The most distinctive residue of this site is a tryptophan, which sits on a strand beside a small alanine and glycine loop. It belongs to the target, outer membrane protein assembly factor BamE from Microcystis, and the sequence used here may cover only one domain of that protein.

Target sequence: MREEILGELKLDLSAQQVIQLLGNPTQKGQVEFWAGDALYHQYWYYPNQGITLSMASETEKGQQNIAFIKLVSPSTLPTKRGITIGSSIEEVSLAYAKEKDQEMSIPDQTFVAGSIYGGLIFTFDQGRVIEIFLGAAAE

The binder is an antibody Fv with a heavy and a light variable domain.

Starting design: VH: QITLKESGPTLVKPTQTLTLTCTVSGFSLTNFAVNWIRQPPGKALEWLGVIFLKGNKNYNAAFMSRLTITKDNSKNQVVLTMNNMDPVDTATYYCARPTLPVGRQYFAYWGQGTLVTVSS VL: DIQMTQSPSSLSASVGDRVTITCKASQDIINFVAWYQQKPGKAPKLLIYDASRRQTGVPDRFSGSGYGTDFTFTISSLQPEDIATYFCQQYETESVTFGQGTKLEIK

The two are predicted to dock like this:
Amino acid sequence: MREEILGELKLDLSAQQVIQLLGNPTQKGQVEFWAGDALYHQYWYYPNQGITLSMASETEKGQQNIAFIKLVSPSTLPTKRGITIGSSIEEVSLAYAKEKDQEMSIPDQTFVAGSIYGGLIFTFDQGRVIEIFLGAAAE
Amino acid sequence: QITLKESGPTLVKPTQTLTLTCTVSGFSLTNFAVNWIRQPPGKALEWLGVIFLKGNKNYNAAFMSRLTITKDNSKNQVVLTMNNMDPVDTATYYCARPTLPVGRQYFAYWGQGTLVTVSS
Amino acid sequence: DIQMTQSPSSLSASVGDRVTITCKASQDIINFVAWYQQKPGKAPKLLIYDASRRQTGVPDRFSGSGYGTDFTFTISSLQPEDIATYFCQQYETESVTFGQGTKLEIK
Repeated sequence: MREEILGELKLDLSAQQVIQLLGNPTQKGQVEFWAGDALYHQYWYYPNQGITLSMASETEKGQQNIAFIKLVSPSTLPTKRGITIGSSIEEVSLAYAKEKDQEMSIPDQTFVAGSIYGGLIFTFDQGRVIEIFLGAAAE
Repeated sequence: QITLKESGPTLVKPTQTLTLTCTVSGFSLTNFAVNWIRQPPGKALEWLGVIFLKGNKNYNAAFMSRLTITKDNSKNQVVLTMNNMDPVDTATYYCARPTLPVGRQYFAYWGQGTLVTVSS
Repeated sequence: DIQMTQSPSSLSASVGDRVTITCKASQDIINFVAWYQQKPGKAPKLLIYDASRRQTGVPDRFSGSGYGTDFTFTISSLQPEDIATYFCQQYETESVTFGQGTKLEIK
């Protein structure tokens, strides 16, 4: 799961690489220190592509890298195994059966592939994927 | 099934220390943060603080001088300790889990809450 | 701290009415707003997140909108079971804050 990709996006891409792939975000949030992982975080928000990134750095003005990626409609970016927004529960289950976290997954609501420490979380509504989250859950 | 449940005293006297325990089920404290939130009768919710997976904490600045949050992962318990209670601290106290394991904190999972009355 | 100013503080409406509640943030919070329903004696229930996205299992009559500082929560056709207090919450910062609530009553 640590090698998972959403389209061309993956964890730890630099801010420069993100701008090269997606251009500038529509809006950047405030740079804020997060006690959870002791890093500075700033949201980069791409509403027209359905993408939200958290960009993390070790110092307030330091080099930023992707800490997590959230996809919602209208994103069409696929996971490495071809799951997109709008995929069915059955497609997710087939693609990620071996990686399913049984304890953290909730029937008809969420499917955790790998672990929340470095995996995918799929959120469902009416049997379809409405959100894809890629990131480390360890804060 | 994800559950959180607050337990502890329902009546404390002014100046006493409040200790509340949140017992969780259906998820691991190594995987999600747990927050404490209170609501004075008829008033807004107030966020008190959070304890993260690795034990790092963040407290609301208004309470940080008298607030401690700790946890025991093996017992599925998160403990709130608040010193020097005052009648204005009368509130229903909730523990809550964020919807997502990382990122911004909005809460799909709440305990039922416990009313703590501070009165002489 | 980011202040969330909610209005109105209370309102009465009839079954079938469209109900609108607003929150104003003291600074730009992008779309990081959640809305909760709280019935008497109960914990809050999450209805809307990211300003406009319904939580799983929430009826279509509940919706949200807004960006930046001005946010709106709407019940398109009020039902009897919708009697509750409704709260907004910002989560652009790790230290979250809540609106003071709107008490909704049925006439």

All structures here are generated by a model, and the effects on binding are predicted from them rather than measured. Numbering runs sequentially along each chain and follows no antibody scheme. Binder residues are labelled heavy or light, and each candidate is built on and compared with the template, the best design up to that point.

## Candidate 1: heavy Lys54

Q: What is the effect of aspartate in place of heavy Lys54, in CDR-H2?

A: The candidate comes out behind in the prediction, and the template stays. The lysine only grazes target Ala138 and Glu139, while the aspartate grazes target Gly36. Neither makes a firm contact, so the cause may be electrostatic: a positive side chain probably suits the neighbourhood of the target's glutamate better than a negative one.

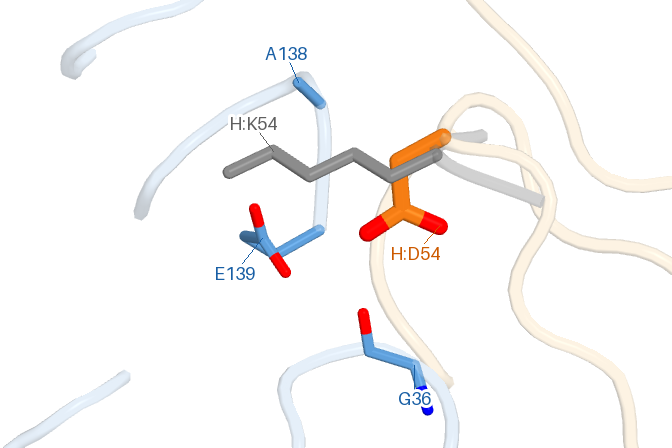
Aspartate (orange) in place of heavy Lys54 (gray), with target Gly36, Ala138 and Glu139 in blue. Dashes in these pictures mark polar contacts in a single prediction; the description keeps to bonds found in a majority of the models.

## Candidate 2: light Arg53

Q: How does the design fare with lysine in place of light Arg53, in CDR-L2?

A: It underperforms in silico by a wide margin and is dropped. The arginine rests against target Val72 and hydrogen bonds to the backbone of target Ile130. The lysine variant cannot be placed reliably on the target, so its contacts are unknown. Since both residues are positive, the result suggests that arginine's reach and flat, hydrogen-bonding guanidinium group supply something that charge alone does not.

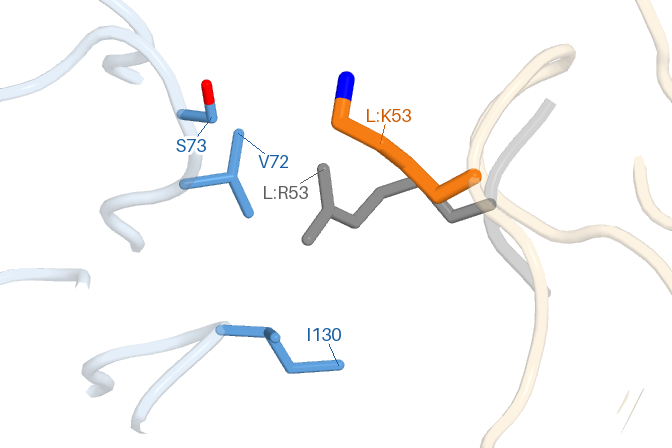
Lysine in place of light Arg53, with target Val72, Ser73 and Ile130.

## Candidate 3: heavy Ser28 and Tyr109

Q: What follows from aspartate in place of heavy Ser28, in CDR-H1, together with phenylalanine in place of heavy Tyr109, in CDR-H3?

A: The prediction is about level, and neither mutation is kept. The serine brushes target Glu103, and the aspartate brings a like charge near it. Tyrosine and phenylalanine both make only glancing contact with target Ile106. Elsewhere, heavy Asn31 loses its hydrogen bond to target Tyr117. Both mutated positions appear peripheral, which may be why the pair is tolerated.

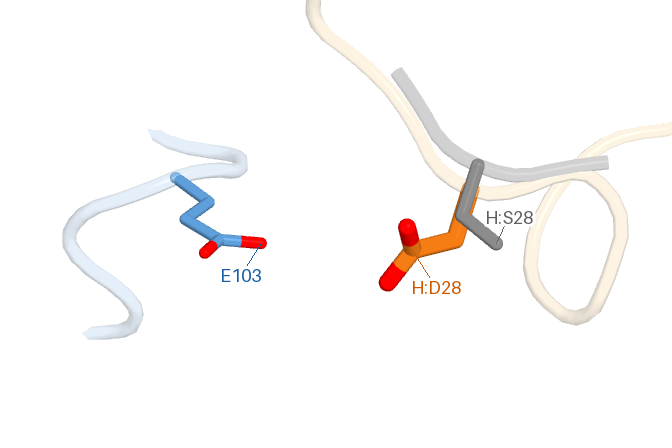
Aspartate in place of heavy Ser28, with target Glu103.

## Candidate 4: heavy Asn31

Q: What happens with aspartate in place of heavy Asn31, in CDR-H1?

A: The modelled interface deteriorates, so the asparagine stays. It lies against target Met104 and Ile116 and hydrogen bonds to target Tyr117. Aspartate keeps these contacts except the one with the methionine. Farther away, heavy Pro101 leaves target Ile121, light Glu94 loses its backbone hydrogen bond to target Glu32, and light Glu92 comes near that same acid. The side chains are almost identical in shape, so a charge beside a hydrophobic patch is a plausible cause.

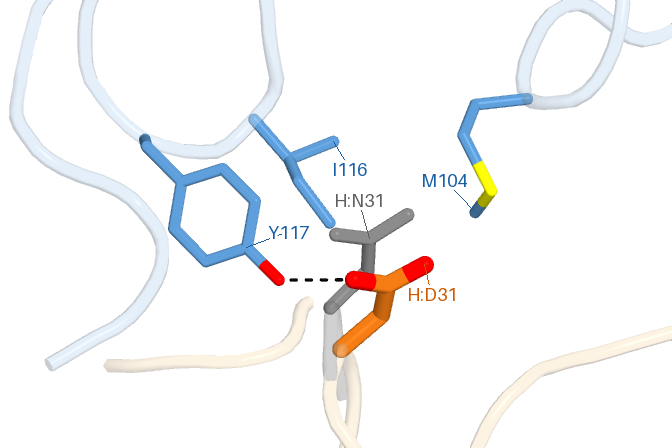
Aspartate in place of heavy Asn31, with target Met104, Ile116 and Tyr117.

## Candidate 5: heavy Asn56

Q: What does tryptophan in place of heavy Asn56, in CDR-H2, do to the complex?

A: It is predicted to destabilize the complex severely and is not kept. The asparagine hydrogen bonds to the backbone of target Ala35, whereas the tryptophan variant yields no trustworthy bound structure. A small amide is well suited to approaching a loop's backbone, and a bulky indole probably cannot adopt the same geometry.

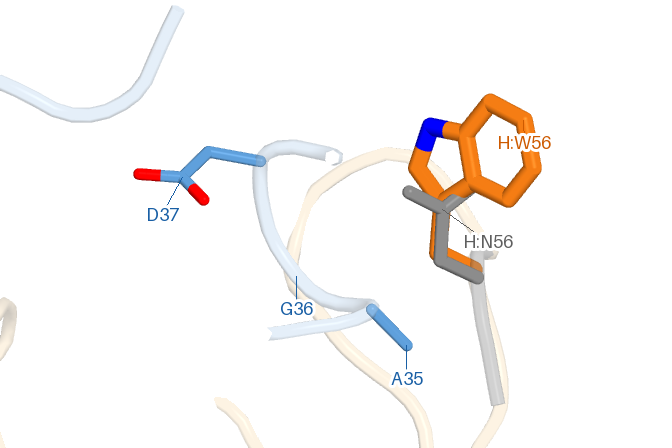
Tryptophan in place of heavy Asn56, with target Ala35, Gly36 and Asp37.

## Candidate 6: heavy Asn56

Q: How does tyrosine in place of heavy Asn56 compare with the template?

A: It comes out far behind in the prediction, and the asparagine remains. No dependable arrangement emerges to show what replaces the hydrogen bond to the backbone of target Ala35. Tyrosine can donate such a bond, but its hydroxyl lies at the far end of a rigid ring. Together, the two aromatic variants suggest that this position needs a short polar side chain.

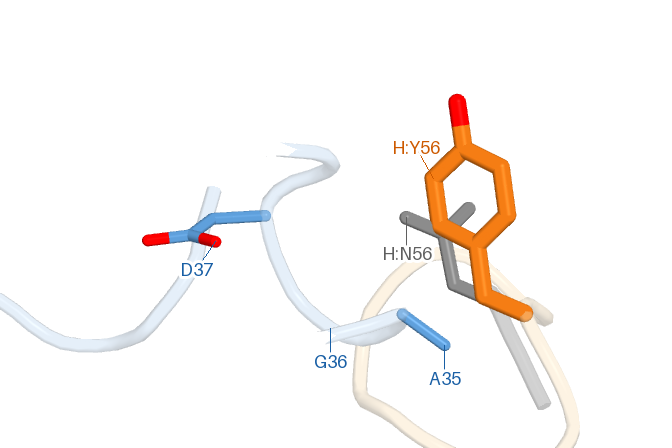
Tyrosine in place of heavy Asn56, with target Ala35, Gly36 and Asp37.

## Candidate 7: light Asn31

Q: What is the effect of isoleucine in place of light Asn31, in CDR-L1?

A: The modelled interface improves greatly, and this candidate becomes the template. The asparagine both touches and hydrogen bonds to target Tyr45, while the isoleucine keeps only the packing. A branched hydrocarbon probably suits the aromatic ring better and costs less to remove from water.

Other contacts shift too, and may contribute. Hydrogen bonds form from heavy Arg104 to target Tyr43 and from light Tyr49 to target Glu131. Those from light Gln27 to target Gln30 and from the light Glu94 backbone to target Glu32 disappear, and light Glu92 approaches the like-charged target Glu32.

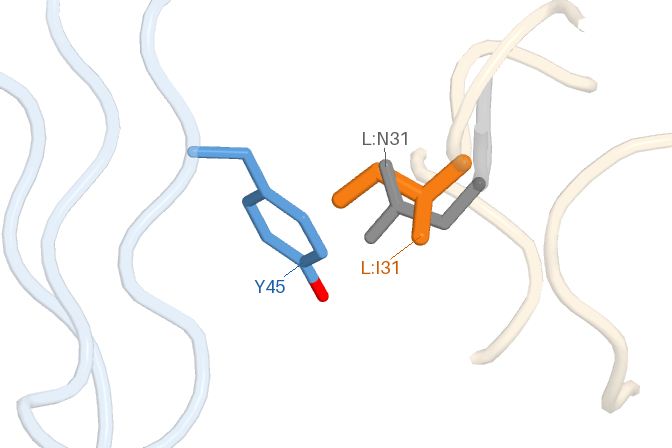
Isoleucine in place of light Asn31, with target Tyr45.

## Candidate 8: heavy Pro98

Q: What happens with aspartate in place of heavy Pro98, in CDR-H3?

A: The candidate performs about the same in silico, and the proline stays. Neither residue touches the target consistently, although heavy Val102 loses contact with target Ala136. A position that does not engage the target can apparently absorb a considerable change in chemistry.

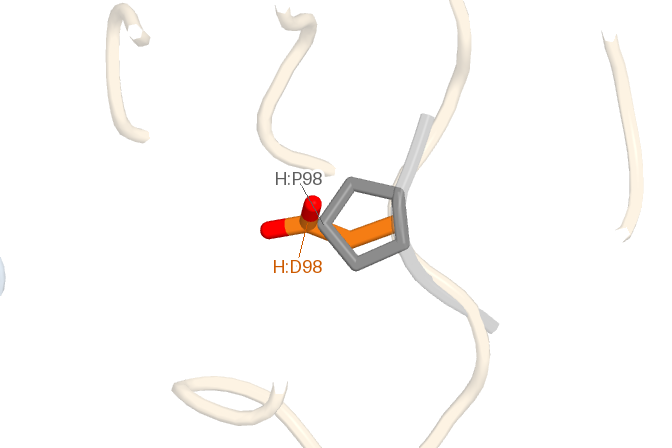
Aspartate in place of heavy Pro98, with no target residue near enough to be drawn.

## Candidate 9: heavy Val102

Q: How does the design fare with proline in place of heavy Val102, in CDR-H3?

A: It comes out ahead in the prediction and becomes the template. The valine lies against target Phe133, Ala136 and Ala137, and the proline retains only Ala137. Neighbouring heavy Pro101 moves from target Ile121 to Phe133. Heavy Arg104 gives up its contact with target Trp34 and its hydrogen bond to target Tyr43, and comes near the positive target Lys70. These contacts do not explain the gain. One possibility is that consecutive prolines stiffen the loop in a shape that fits the site.

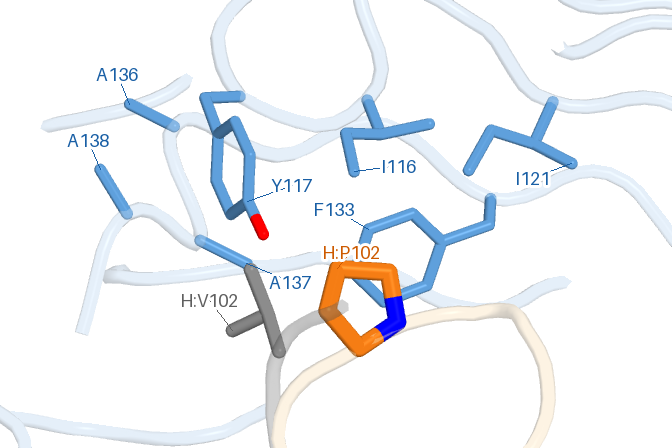
Proline in place of heavy Val102, with target residues including Ile121, Phe133, Ala136 and Ala137.

## Candidate 10: heavy Pro102

Q: What follows from tyrosine in place of the new heavy Pro102?

A: This candidate underperforms in silico, so the proline is carried forward. Where proline touches target Ala137, tyrosine also reaches target Phe68, Phe133 and Ala138, and heavy Pro101 shifts from target Phe133 to Ile116. Broader contact brings no predicted benefit here. With proline ahead of both valine and tyrosine, loop shape seems to matter more than side-chain surface.

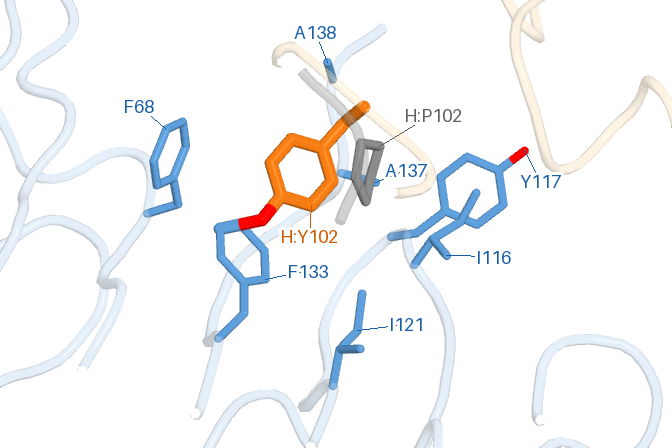
Tyrosine in place of heavy Pro102, with target residues including Phe68, Phe133, Ala137 and Ala138.

## Candidate 11: light Thr93

Q: What does glycine in place of light Thr93, in CDR-L3, do to the complex?

A: Its predicted stability is essentially unchanged, and the template stands. The threonine rests on target Glu32, while glycine merely skims target Glu32 and Trp34. Heavy Pro102 also loses contact with target Ala137. Removing the side chain makes little difference, which suggests that its packing contributes little.

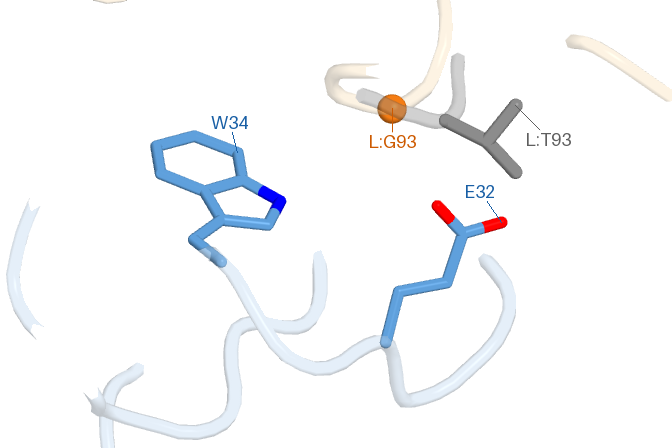
Glycine in place of light Thr93, with target Glu32 and Trp34.

## Candidate 12: heavy Leu53 and light Ile30

Q: What is the combined effect of threonine in place of heavy Leu53, in CDR-H2, and valine in place of light Ile30, in CDR-L1?

A: The pair is predicted to destabilize the complex, and both mutations are dropped. The leucine touches target Tyr117 and Glu139, but threonine reaches only the glutamate. Valine keeps the isoleucine's contacts with target Gln27 and Tyr45. Elsewhere, the heavy Thr30 backbone gains a hydrogen bond to target Tyr117, and light Arg53 gains contact with target Val72. Both mutations remove hydrophobic surface, a plausible cost that cannot be assigned to either alone.

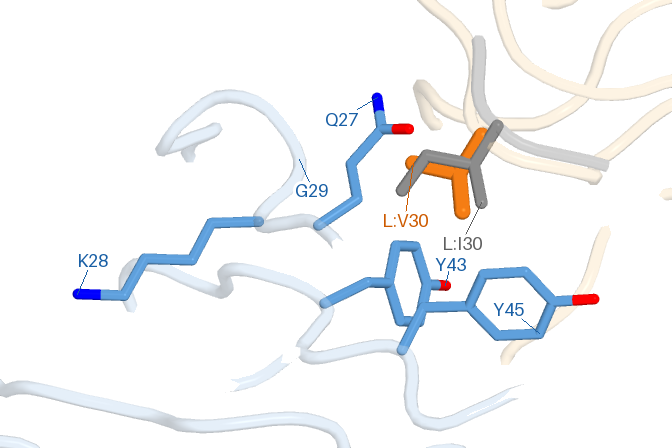
Valine in place of light Ile30, with target residues including Gln27, Tyr43 and Tyr45.

## Candidate 13: heavy Phe52 and Arg104

Q: What happens with glutamate in place of heavy Phe52, in CDR-H2, and asparagine in place of heavy Arg104, in CDR-H3?

A: The modelled interface deteriorates, leaving the template as it is. The phenylalanine covers target Ala35 and Gly36, whereas glutamate keeps only the glycine and sits near the negative target Glu139. Asparagine removes the arginine's like-charge pairing with target Lys70 and scarcely reaches that residue. Light Glu94 loses its packing with target Ala35 and its hydrogen bond to the target Gly36 backbone, while light Arg53 gains contact with target Val72. Poorer coverage of the small loop and a new repulsion may outweigh the relief, though the mutations are not tested separately.

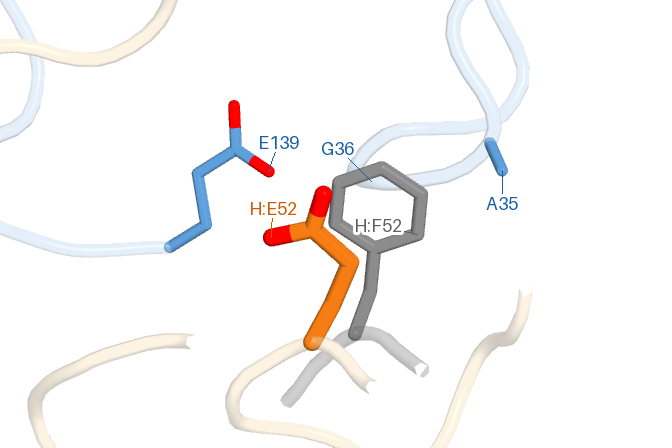
Glutamate in place of heavy Phe52, with target Ala35, Gly36 and Glu139.

## Candidate 14: heavy Leu53 and Gln105

Q: How does the design fare with isoleucine in place of heavy Leu53, in CDR-H2, and arginine in place of heavy Gln105, in CDR-H3?

A: It outperforms the template in silico, and both mutations are carried forward. Isoleucine keeps the leucine's contacts with target Tyr117 and Glu139, adds target Ala138, and forms a backbone-to-backbone hydrogen bond with the glutamate. The glutamine has no steady partner on the target, but arginine lies against target Trp34 and forms a salt bridge with target Glu139. Heavy Thr30 and Asn31 also gain hydrogen bonds to target Tyr117, and the latter touches target Ile116. A long cation suits a spot between an aromatic ring and an acid, but the credit belongs to the pair.

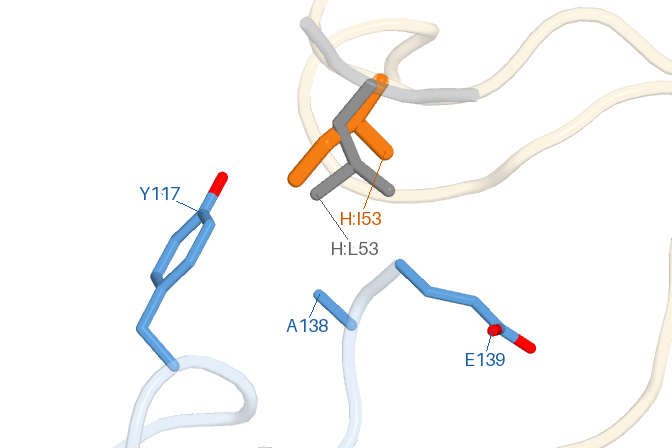
Isoleucine in place of heavy Leu53, with target Tyr117, Ala138 and Glu139.

## Candidate 15: heavy Asn58 and Arg104

Q: What follows from alanine in place of heavy Asn58, in CDR-H2, and methionine in place of heavy Arg104, in CDR-H3?

A: The candidate roughly ties with the template in the prediction and is not adopted. The asparagine sits against target Ala35, which alanine hardly reaches. The arginine forms a salt bridge with target Glu131 but lies near target Lys70, and methionine trades both for packing against target Phe68. Heavy Phe32 gains contact with target Ile116 and heavy Ala33 with target Glu139, while heavy Pro101 leaves target Ala137. Target Tyr117 now bonds to the heavy Asn31 backbone instead of that residue's side chain and the heavy Thr30 backbone. The gains and losses may simply cancel.

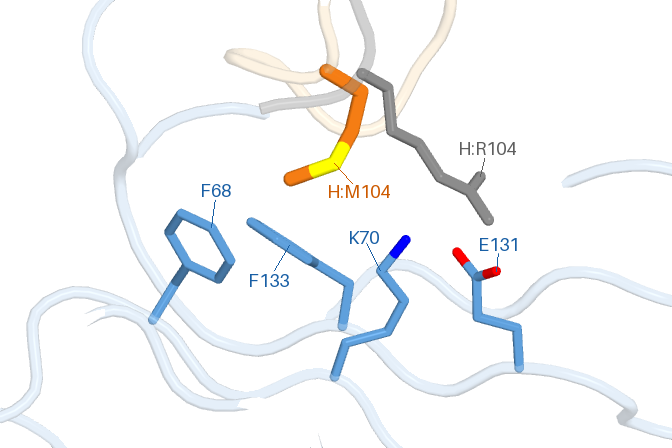
Methionine in place of heavy Arg104, with target Phe68, Lys70, Glu131 and Phe133.

## The overall best

Candidate 14 is the best design, coming out far ahead of the start in the prediction, with a confidently modelled interface. It carries isoleucine in place of light Asn31, proline in place of heavy Val102, isoleucine in place of heavy Leu53 and arginine in place of heavy Gln105.

Final design: VH: QITLKESGPTLVKPTQTLTLTCTVSGFSLTNFAVNWIRQPPGKALEWLGVIFIKGNKNYNAAFMSRLTITKDNSKNQVVLTMNNMDPVDTATYYCARPTLPPGRRYFAYWGQGTLVTVSS VL: DIQMTQSPSSLSASVGDRVTITCKASQDIIIFVAWYQQKPGKAPKLLIYDASRRQTGVPDRFSGSGYGTDFTFTISSLQPEDIATYFCQQYETESVTFGQGTKLEIK

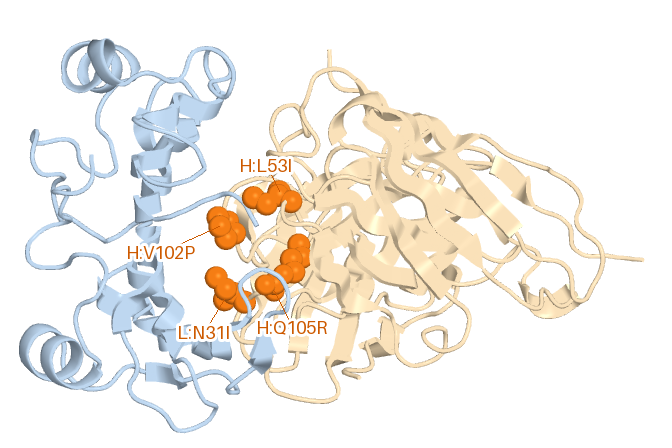
The whole final complex, with the target in pale blue, the binder in pale orange and the side chains that differ from the start as orange spheres.

## What this target wants from a binder

On the light chain, the predictions favor hydrophobic packing around target Tyr45, above all from isoleucine at light 31, alongside light Ile30 and Tyr67. They also favor arginine at light 53, against target Val72.

On the heavy chain, they favor a short amide at position 56 for the backbone of target Ala35 and Gly36, and neutral asparagine at position 31 beside target Ile116 and Tyr117. Proline is preferred at heavy 102, where in the final model it meets target Phe68, Phe133, Ala136 and Ala137. Heavy Ile53 and Arg105 are favored as a pair that converges on target Glu139, with the arginine also covering target Trp34.

The predictions disfavor large aromatics at heavy 56, lysine at light 53, tyrosine at heavy 102, and aspartate at heavy 31 or 54. They also count against shrinking heavy 53 and light 30 together, and against combining glutamate at heavy 52 with asparagine at heavy 104. Overall they favor nonpolar contact with the target's aromatic residues, compact polar groups at its exposed backbone, and no added negative charge near target Glu139.